The target was the anaerobic ribonucleoside-triphosphate reductase-activating protein from Bacillota.

Target sequence: MHLRIAGIVSESVVDGPGVRYVVFGQGCPHACEDCQNPDTWDPKGGYETTTRELFKQIRKAPSCVRGVTLSGGEPFMQAAEMAELARRVHEIGMDVVTYTGYVYEELLIMAAEDPAVQLLLDQTDLLVDGPFKKDLKDIGLRFRGSSNQRLIDMKATRQQSKLVLLPEIK

Starting nanobody, numbered sequentially along the chain: QVQLVESGGGLVQAGGSLRLSCAASGITFSKYSMAWYRQDPGKQRALVARIFTRGGTYYDDSVKGRFTISRDNAKNTVHLQMNSLKPEDTAVYYCNAFNRKAFENYWGQGTQVTVSS

Here is the predicted structure of the unmutated complex.
């Protein structure tokens, strides 16, 4: 599938648990103040690639890479493509972290109207939800930029049919 | 061109009610999710409520039970009924029309809501 990305980071220790291969999607409607990735806002920016090409690169990642993080602009703007990539990532035993400026409860309603949103939720192991808020910024937070954002254990949430947060990690 | 025009803002005492309206033109209204955002002085816009194309709704926790979003596809309007208003509801409220698949995101110019104690 064709998608637009701003870039990748082949080995990151700040974009989720463990060492991550990070895909920065292009296009973001949220326009957060002091966004760390403002170049990702324009849906016509970045460059075109395919889920097949990205997966080839991911398969070649060093064994220390635990999984893939979907970030950038807004991954749910390209939900079908991101879900396909995440599905392939699971086939090789890696996990998937998805960063979103949407709130999880909003995504549930979106998913009821758009099956591509549901597919990406189904393929996400850890969801970091919520927009970055400058007035709630906290550099001491693990894997979050601001205190309004949540670390959602998606496997436990699906199993319990209610929101389950990842326990705080010091 | 696309226009979103808000109305119904103003000054009201705490505990009172207001009804915001947004009239949309230049879009196929039924294809857009409609939302109300608010902006406090010195802060970024924050989602208050959204109504999706099939009628699903989402509310920020701070307004649940007090605010109701609705849409009229025949009149190309979205409304926010604001009950039990508090001083902390004071903000500029913006209408938003969003089509995720087309990456089309439109904003109104905003309407001031002021809630006095």
């Amino acid at each position: 599938m064709h998608l637009r990305i701003a870039g990748i980071v082949s080995e990151s220790v700040v974009d989720g648990p463990g060492v991550r291969y990070v895909v920065f999607g292009q296009g973001c409607p949220h326009a957060c103040e002091d966004c760390q990735n403002p170049d990702t806002w324009d849906p016509k920016g970045g460059y075109e690639t395919t889920t097949r090409e990205l997966f080839k690169q991911i398969r070649k990642a060093p064994s220390c890479v635990r999984g893939v993080t979907l970030s950038g602009g807004e991954p749910f703007m390209q939900a079908a493509e991101m879900a396909e990539l995440a599905r392939r990532v699971h086939e090789i035993g890696m996990d998937v972290v998805t960063y979103t400026g949407y709130v999880y409860e909003e995504l549930l309603i979106m998913a009821a109207e758009d099956p591509a949103v549901q597919l990406l939720l189904d393929q996400t192991d850890l969801l970091v939800d919520g927009p970055f808020k400058k007035d709630l910024k906290d550099i001491g937070l693990r894997f979050r930029g601001s205190s309004n954002q949540r670390l959602i254990d998606m496997k436990a949430t699906r199993q319990q049919s209610k929101l389950v947060l990842l326990p705080e990690i010091k | 061109q696309v226009q979103l025009v808000e109305s119904g803002g103003g000054l009201v005492q705490a505990g009172g009610s207001l009804r915001l309206s947004c009239a949309a033109s230049g879009i196929t209204f039924s294809k857009y999710s409609m939302a109300w955002y608010r902006q406090d002085p010195g802060k970024q816009r924050a989602l208050v409520a959204r109504i999706f194309t099939r009628g699903g709704t989402y509310y920020d926790d701070s307004v649940k039970g007090r605010f109701t979003i609705s849409r009229d596809n025949a009149k190309n309007t979205v409304h926010l009924q604001m009950n039990s208003l508090k001083p902390e509801d004071t903000a500029v409220y913006y209408c938003n029309a969003f089509n995720r698949k087309a990456f089309e995101n439109y904003w109104g110019q905003g309407t001031q809501v002021t809630v006095s104690s």

All structures and binding outcomes here were predicted, not measured.

Once p.Arg50Ile, p.Phe98Trp and p.Phe103Met were introduced into the starting nanobody, the first template, the predicted interaction weakened sharply. In CDR2, Arg50 had formed a salt bridge with target Glu106, while both CDR3 phenylalanines had rested against target Pro29 and Met77. The variant had no reliable pose, so either the lost charge or the altered packing could have been responsible.

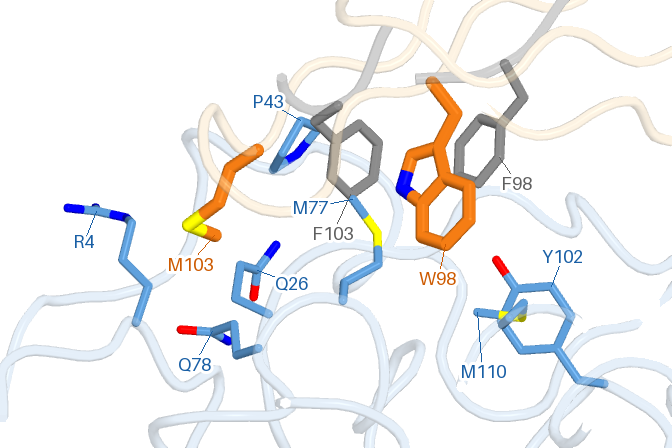
Mutations p.Phe103Met and p.Phe98Trp near target Pro43, Met77 and Tyr102, with old side chains gray, new ones orange and target residues blue. Dashes in these pictures mark polar contacts in a single prediction; the description keeps to bonds found in a majority of the models.

Adding p.Arg100Leu and p.Asn105Gln to CDR3 was expected to make binding much weaker. Arg100 had paired with target Asp114, touched Met77 and hydrogen-bonded to the Phe76 backbone, while binder Asn105 had bonded to the backbone of target Pro29. A leucine side chain cannot make such polar contacts, and the longer glutamine may have fitted poorly, but no dependable complex emerged to show this.

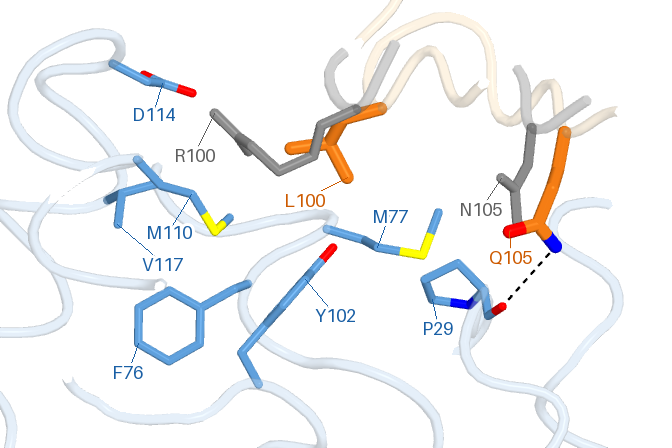
Mutations p.Arg100Leu and p.Asn105Gln near target Pro29, Phe76, Met77 and Asp114.

Modelling suggested that p.Gly55Tyr, p.Tyr58Arg and p.Asn105Ala greatly hindered recognition of the target. Tyr58 in CDR2 had lain across target Val103, Glu105, Glu106 and Ile109. Arginine might seem suited to those glutamates, but this variant also gave up a flat ring, added bulk at position 55 and removed the Asn105 amide. Its placement was too uncertain to separate these effects.

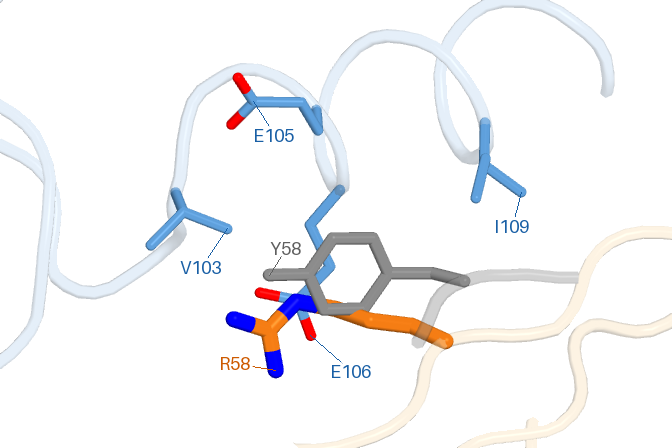
Mutation p.Tyr58Arg beside target Val103, Glu105, Glu106 and Ile109.

The pair p.Arg50Leu and p.Phe98Gly was evaluated next, and the prediction was strongly unfavorable. No convincing pose remained. Leucine could not replace the salt bridge to target Glu106, and glycine offered nothing to cover target Pro29 and Met77. As in the first variant, positions 50 and 98 changed together, so neither could be blamed alone.

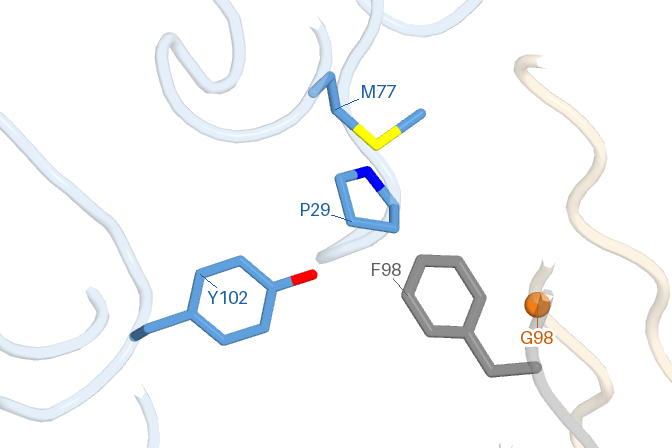
Mutation p.Phe98Gly near target Pro29, Met77 and Tyr102.

When p.Arg100Lys and p.Phe103Leu were introduced into the template, predicted binding was greatly weakened. Both look conservative, yet the binder could no longer be placed reliably. Lysine keeps the charge but lacks the branched group that probably let arginine reach both target Asp114 and Phe76. Leucine is smaller than the ring that had spanned target Gly27, Cys28, Pro29, Pro43 and Met77.

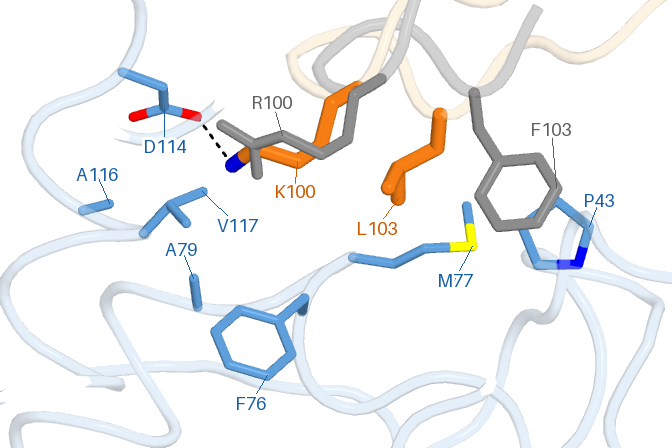
Mutations p.Arg100Lys and p.Phe103Leu near target Pro43, Phe76, Met77 and Asp114.

Once p.Thr53Pro, p.Arg100Phe and p.Asn105Phe were introduced, the modelled interaction weakened. Thr53 in CDR2 had hydrogen-bonded to target Glu113 through both backbone and side chain, and proline has neither a backbone NH nor a hydroxyl. The two phenylalanines also removed donors from CDR3. Lost hydrogen bonds were a plausible cause, although the new pose was unresolved.

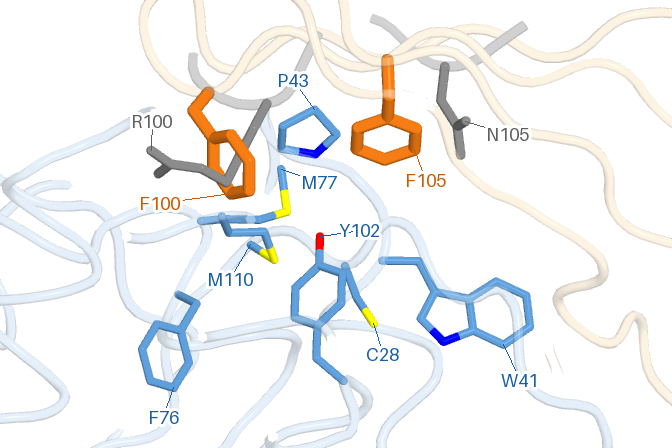
Mutations p.Arg100Phe and p.Asn105Phe near target Cys28, Trp41, Phe76 and Met77.

Adding p.Arg54Asn and p.Phe103Gly was expected to make little difference to binding, and the template stayed as it was. In CDR2, Asn54 kept both the packing and the backbone hydrogen bond to target Glu113. Gly103 only grazed target Pro43 and Met77. New contacts may have offset the missing ring: binder Gln44 with target Glu33, Phe52 with Glu106, and Arg100 with Met110.

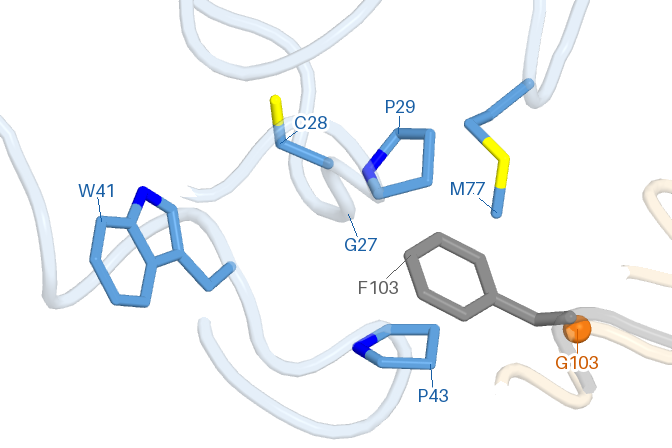
Mutation p.Phe103Gly near target Gly27, Cys28, Pro29, Pro43 and Met77.

The model suggested that p.Arg54Trp and p.Phe103Tyr severely hindered recognition. Where the previous variant had shrunk two side chains, this one put a bulky indole at the position facing target Glu113 and a hydroxyl on the ring facing Pro29 and Pro43. Crowding was a reasonable inference, but there was no trustworthy pose to confirm it.

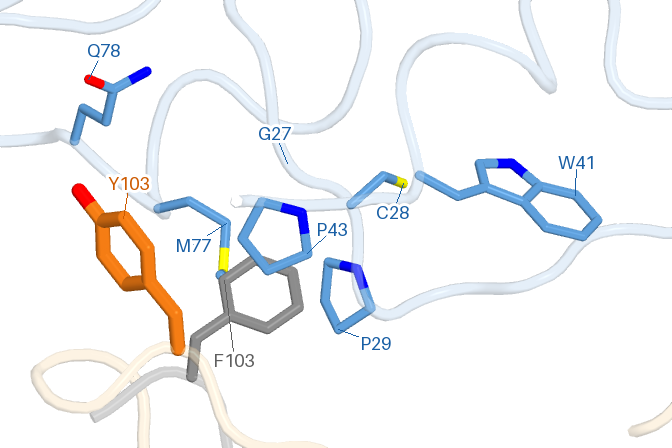
Mutation p.Phe103Tyr near target Pro29, Trp41, Pro43 and Met77.

For p.Gly55Ala and p.Tyr58Ile in CDR2, the computed call was neutral, and neither was carried forward. Ala55, like glycine, merely brushed target Glu113. Ile58 retained target Glu105 and Glu106 but lost Val103 and Ile109, and framework Gln44 lost its bond to the backbone of target Phe132. A smaller hydrophobic side chain apparently sufficed at position 58.

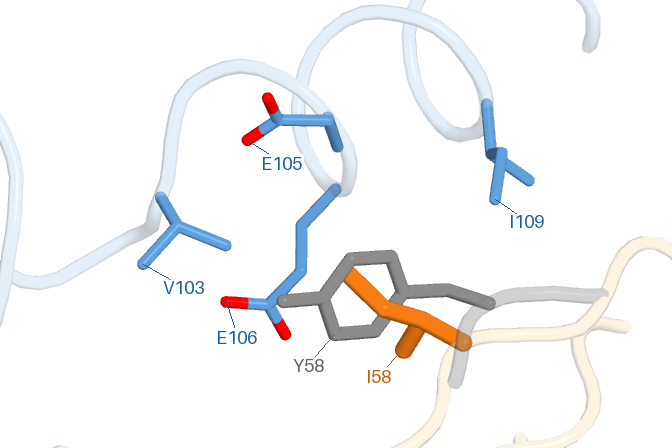
Mutation p.Tyr58Ile beside target Val103, Glu105, Glu106 and Ile109.

When p.Arg54Asn and p.Ala102Lys were introduced, predicted binding improved, and this variant became the template. Asn54 again preserved the contacts with target Glu113, and binder Phe52 gained packing against target Glu106. Neither alanine nor lysine at CDR3 position 102 contacted the target consistently. Lysine may have restored the positive charge lost with Arg54, a plausible benefit near this acidic surface, but the contacts did not clearly explain the gain.

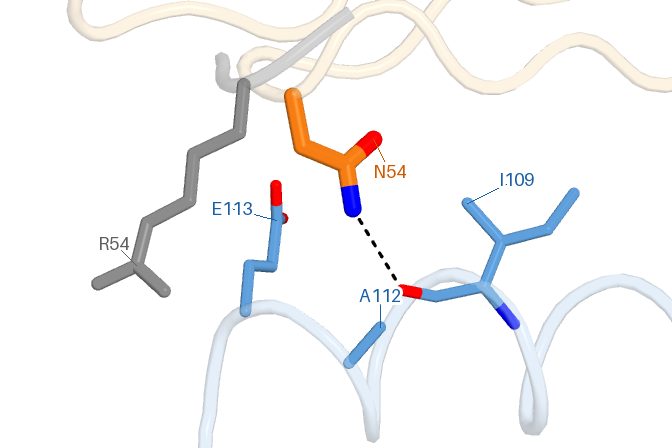
Mutation p.Arg54Asn beside target Ile109, Ala112 and Glu113.

Once p.Phe52Val and p.Phe103Gly were introduced, the predicted interaction strengthened, and both joined the template. In CDR2, Val52 kept target Ile109 and Met110 and exchanged Glu106 for Glu113. Binder Leu47 and Arg50 now pressed against target Glu106, with Arg50 also reaching Ile109. Gly103 made almost no contact, and Arg100 lost its bond to target Phe76. Closer seating against the target helix may have outweighed those losses.

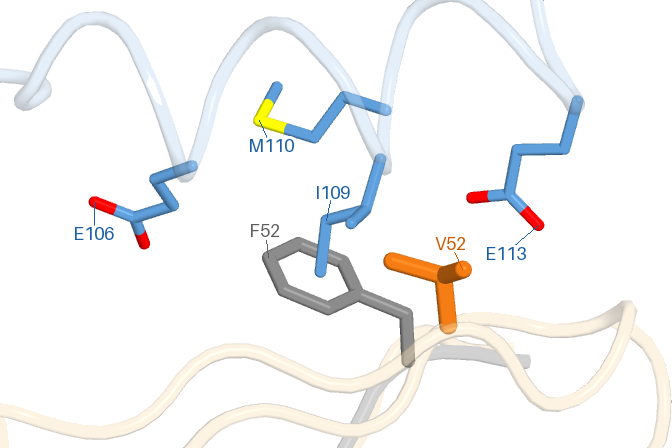
Mutation p.Phe52Val beside target Glu106, Ile109, Met110 and Glu113.

Adding p.Phe98Met and p.Arg100His to this template was expected to make binding weaker. Met98 kept target Pro29 but traded Met77 for Tyr102. His100 also left target Met77, touching Met110 and replacing the Asp114 salt bridge with a hydrogen bond. In the framework, Lys43 lost a salt bridge to target Asp135, and Gln44 its bond to Phe132. The new contacts apparently did not repay these losses.

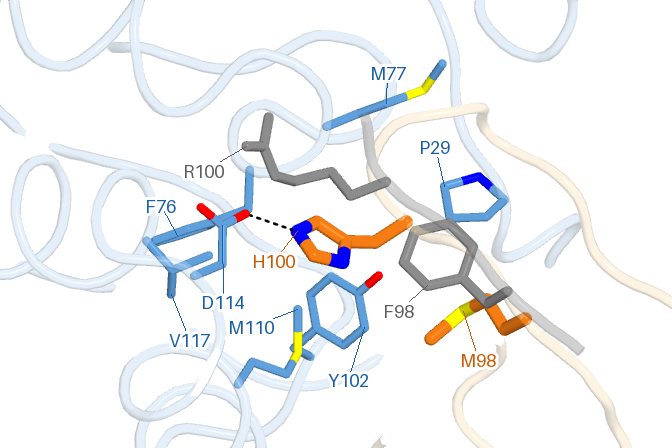
Mutations p.Arg100His and p.Phe98Met near target Pro29, Met77, Tyr102, Met110 and Asp114.

Modelling suggested that p.Thr53Val and p.Tyr58Gln greatly hindered recognition. Valine resembles threonine in shape but lacks the hydroxyl that had bonded to target Glu113. Glutamine offers less nonpolar surface than the tyrosine that had covered target Val103 and Ile109. Either change could have loosened CDR2, and the variant had no well-defined pose of its own.

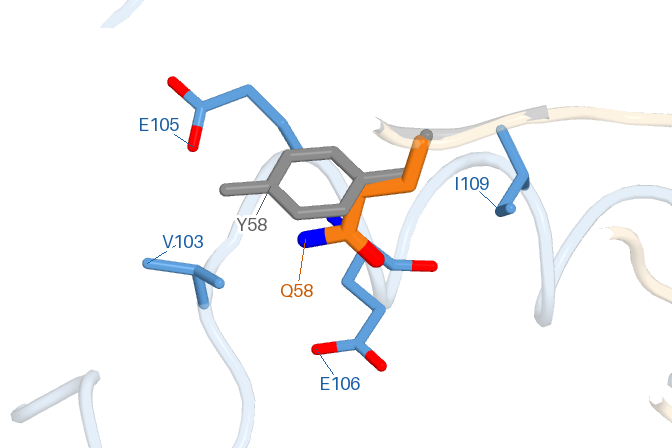
Mutation p.Tyr58Gln, overlaid on the template's pose, beside target Val103, Glu105, Glu106 and Ile109.

The combination of p.Arg100Tyr and p.Gly103Phe was evaluated, and the computed call was strongly unfavorable. Tyrosine could not preserve the salt bridge to target Asp114. Earlier templates had accommodated Phe103, so suspicion fell on Tyr100, or on two rings competing for space near target Met77. Without a credible pose, both remained guesses.

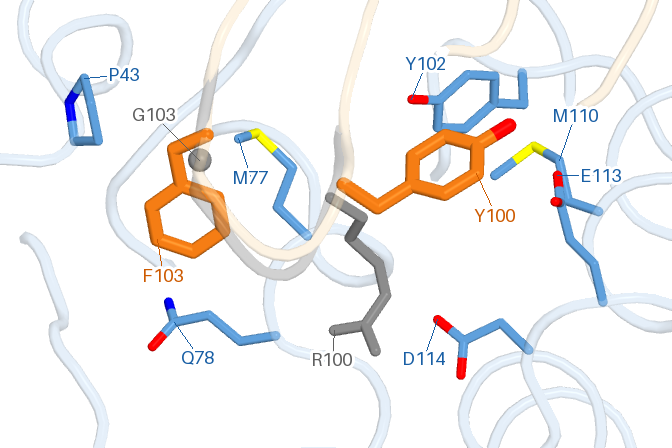
Mutations p.Arg100Tyr and p.Gly103Phe near target Pro43, Met77, Met110 and Asp114.

When p.Gly56Ile, p.Tyr58His and p.Phe98Tyr were introduced into the template, predicted binding fell steeply. Gly56 in CDR2 had skimmed target Ile109, perhaps leaving little room for a side chain. Histidine made the ring at position 58 smaller and more polar, and Tyr98 added a hydroxyl where phenylalanine had met target Pro29 and Met77. The complex was too uncertain to single out a cause.

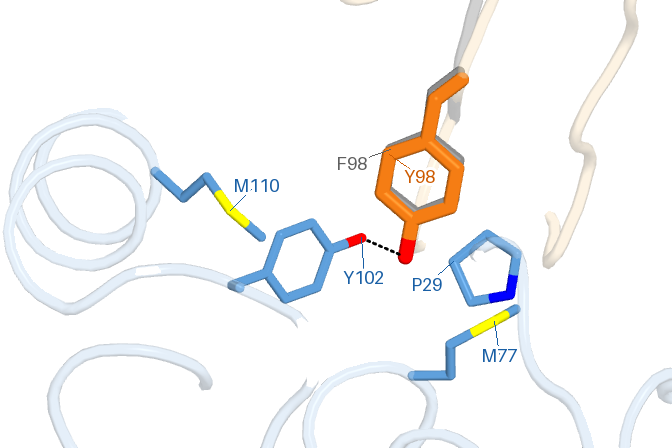
Mutation p.Phe98Tyr near target Pro29, Met77, Tyr102 and Met110.

Once p.Val52Phe, p.Phe98Met and p.Arg100His were introduced, the modelled interaction strengthened, giving a new template with a shifted pose. Phe52 covered target Glu106, Ile109 and Met110, and Met98 met target Pro29 and Tyr102. His100 gave up the Asp114 salt bridge to nestle among target Phe76, Met77, Tyr102 and Met110, hydrogen-bonding to Tyr102 and the Phe76 backbone. Binder Gln44 and Asn54 gained bonds to target Asp34 and the Ile109 backbone, respectively, while framework contacts with target Asp135, Phe132 and Glu106 were lost.

The same CDR3 pair had been unfavorable alongside Val52, so restoring Phe52 made the difference between those two variants. Its ring may have favored a pose in which histidine fitted more snugly.

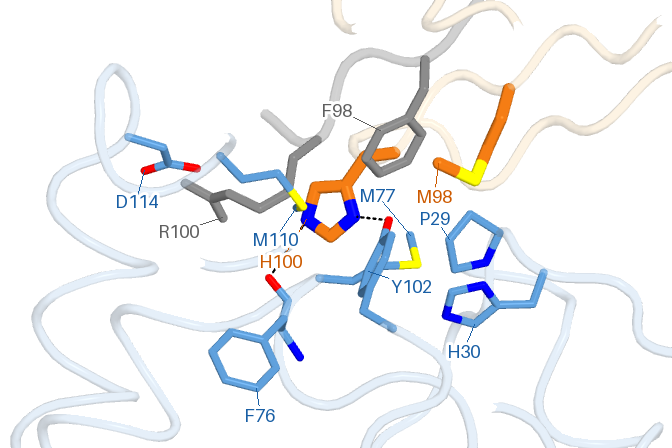
Mutations p.Arg100His and p.Phe98Met near target Pro29, Phe76, Met77, Tyr102 and Met110.

Adding p.Gly56Trp and p.Tyr58His was expected to make binding far weaker. Tyr58 had still rested on target Val103, Glu105 and Glu106, with Gly56 just reaching Ile109, and the variant could not be positioned with confidence. Bulk at 56 and polarity at 58 were both plausible causes, but the large residues at 56 were never tried apart from His58.

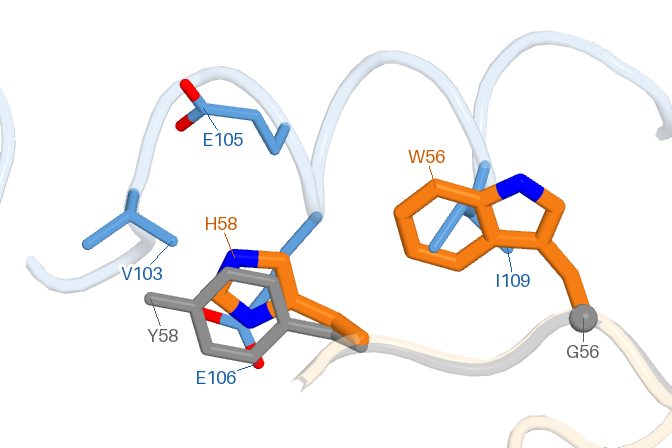
Mutations p.Tyr58His and p.Gly56Trp, overlaid on the template's pose, beside target Val103, Glu105, Glu106 and Ile109.

The best design carried p.Arg54Asn, p.Phe98Met, p.Arg100His, p.Ala102Lys and p.Phe103Gly. It had a confidently modelled interface and was predicted to bind far better than the starting nanobody.

Final sequence: QVQLVESGGGLVQAGGSLRLSCAASGITFSKYSMAWYRQDPGKQRALVARIFTNGGTYYDDSVKGRFTISRDNAKNTVHLQMNSLKPEDTAVYYCNAMNHKKGENYWGQGTQVTVSS

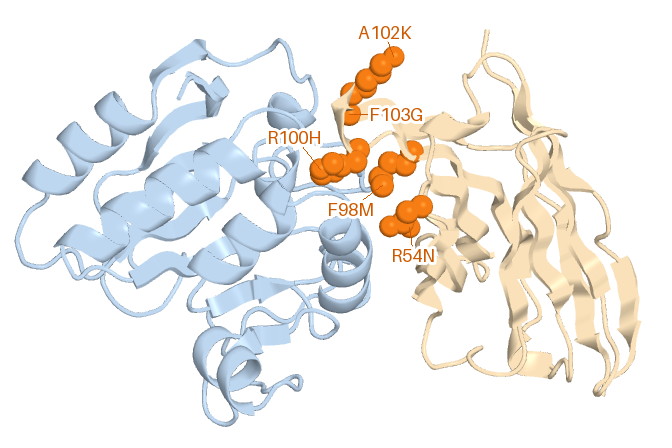
The final complex, with the target pale blue, the binder pale orange and side chains that differ from the start as orange spheres.

Overall, the predictions favored a CDR2 that matched the acidic and hydrophobic surface of the target from Glu105 to Glu113. Arg50 supplied a positive charge for target Glu106, a hydrophobic residue at 52 covered Ile109 and Met110, and compact, polar Asn54 sat against Glu113. Position 58 suited tyrosine and tolerated isoleucine.

In CDR3, they favored a hydrophobic residue at 98 against target Pro29, Asn105 bonding to that loop's backbone, and a residue at 100 able both to pack and to hydrogen-bond. Arginine served there, but the best combination was His100 with Met98 and Phe52. Binder position 103 needed no side chain, and framework Gln44 added polar contacts with target Asp34 and Lys134.

The predictions disfavored variants with aliphatic residues at 50, no hydroxyl at 53, large aromatic or branched residues at 54 to 56, or arginine, glutamine or histidine at 58. They also disfavored those with leucine, lysine, phenylalanine or tyrosine at 100, or with Asn105 replaced. These mutations always came with others, so the warnings apply most firmly to the combinations tried.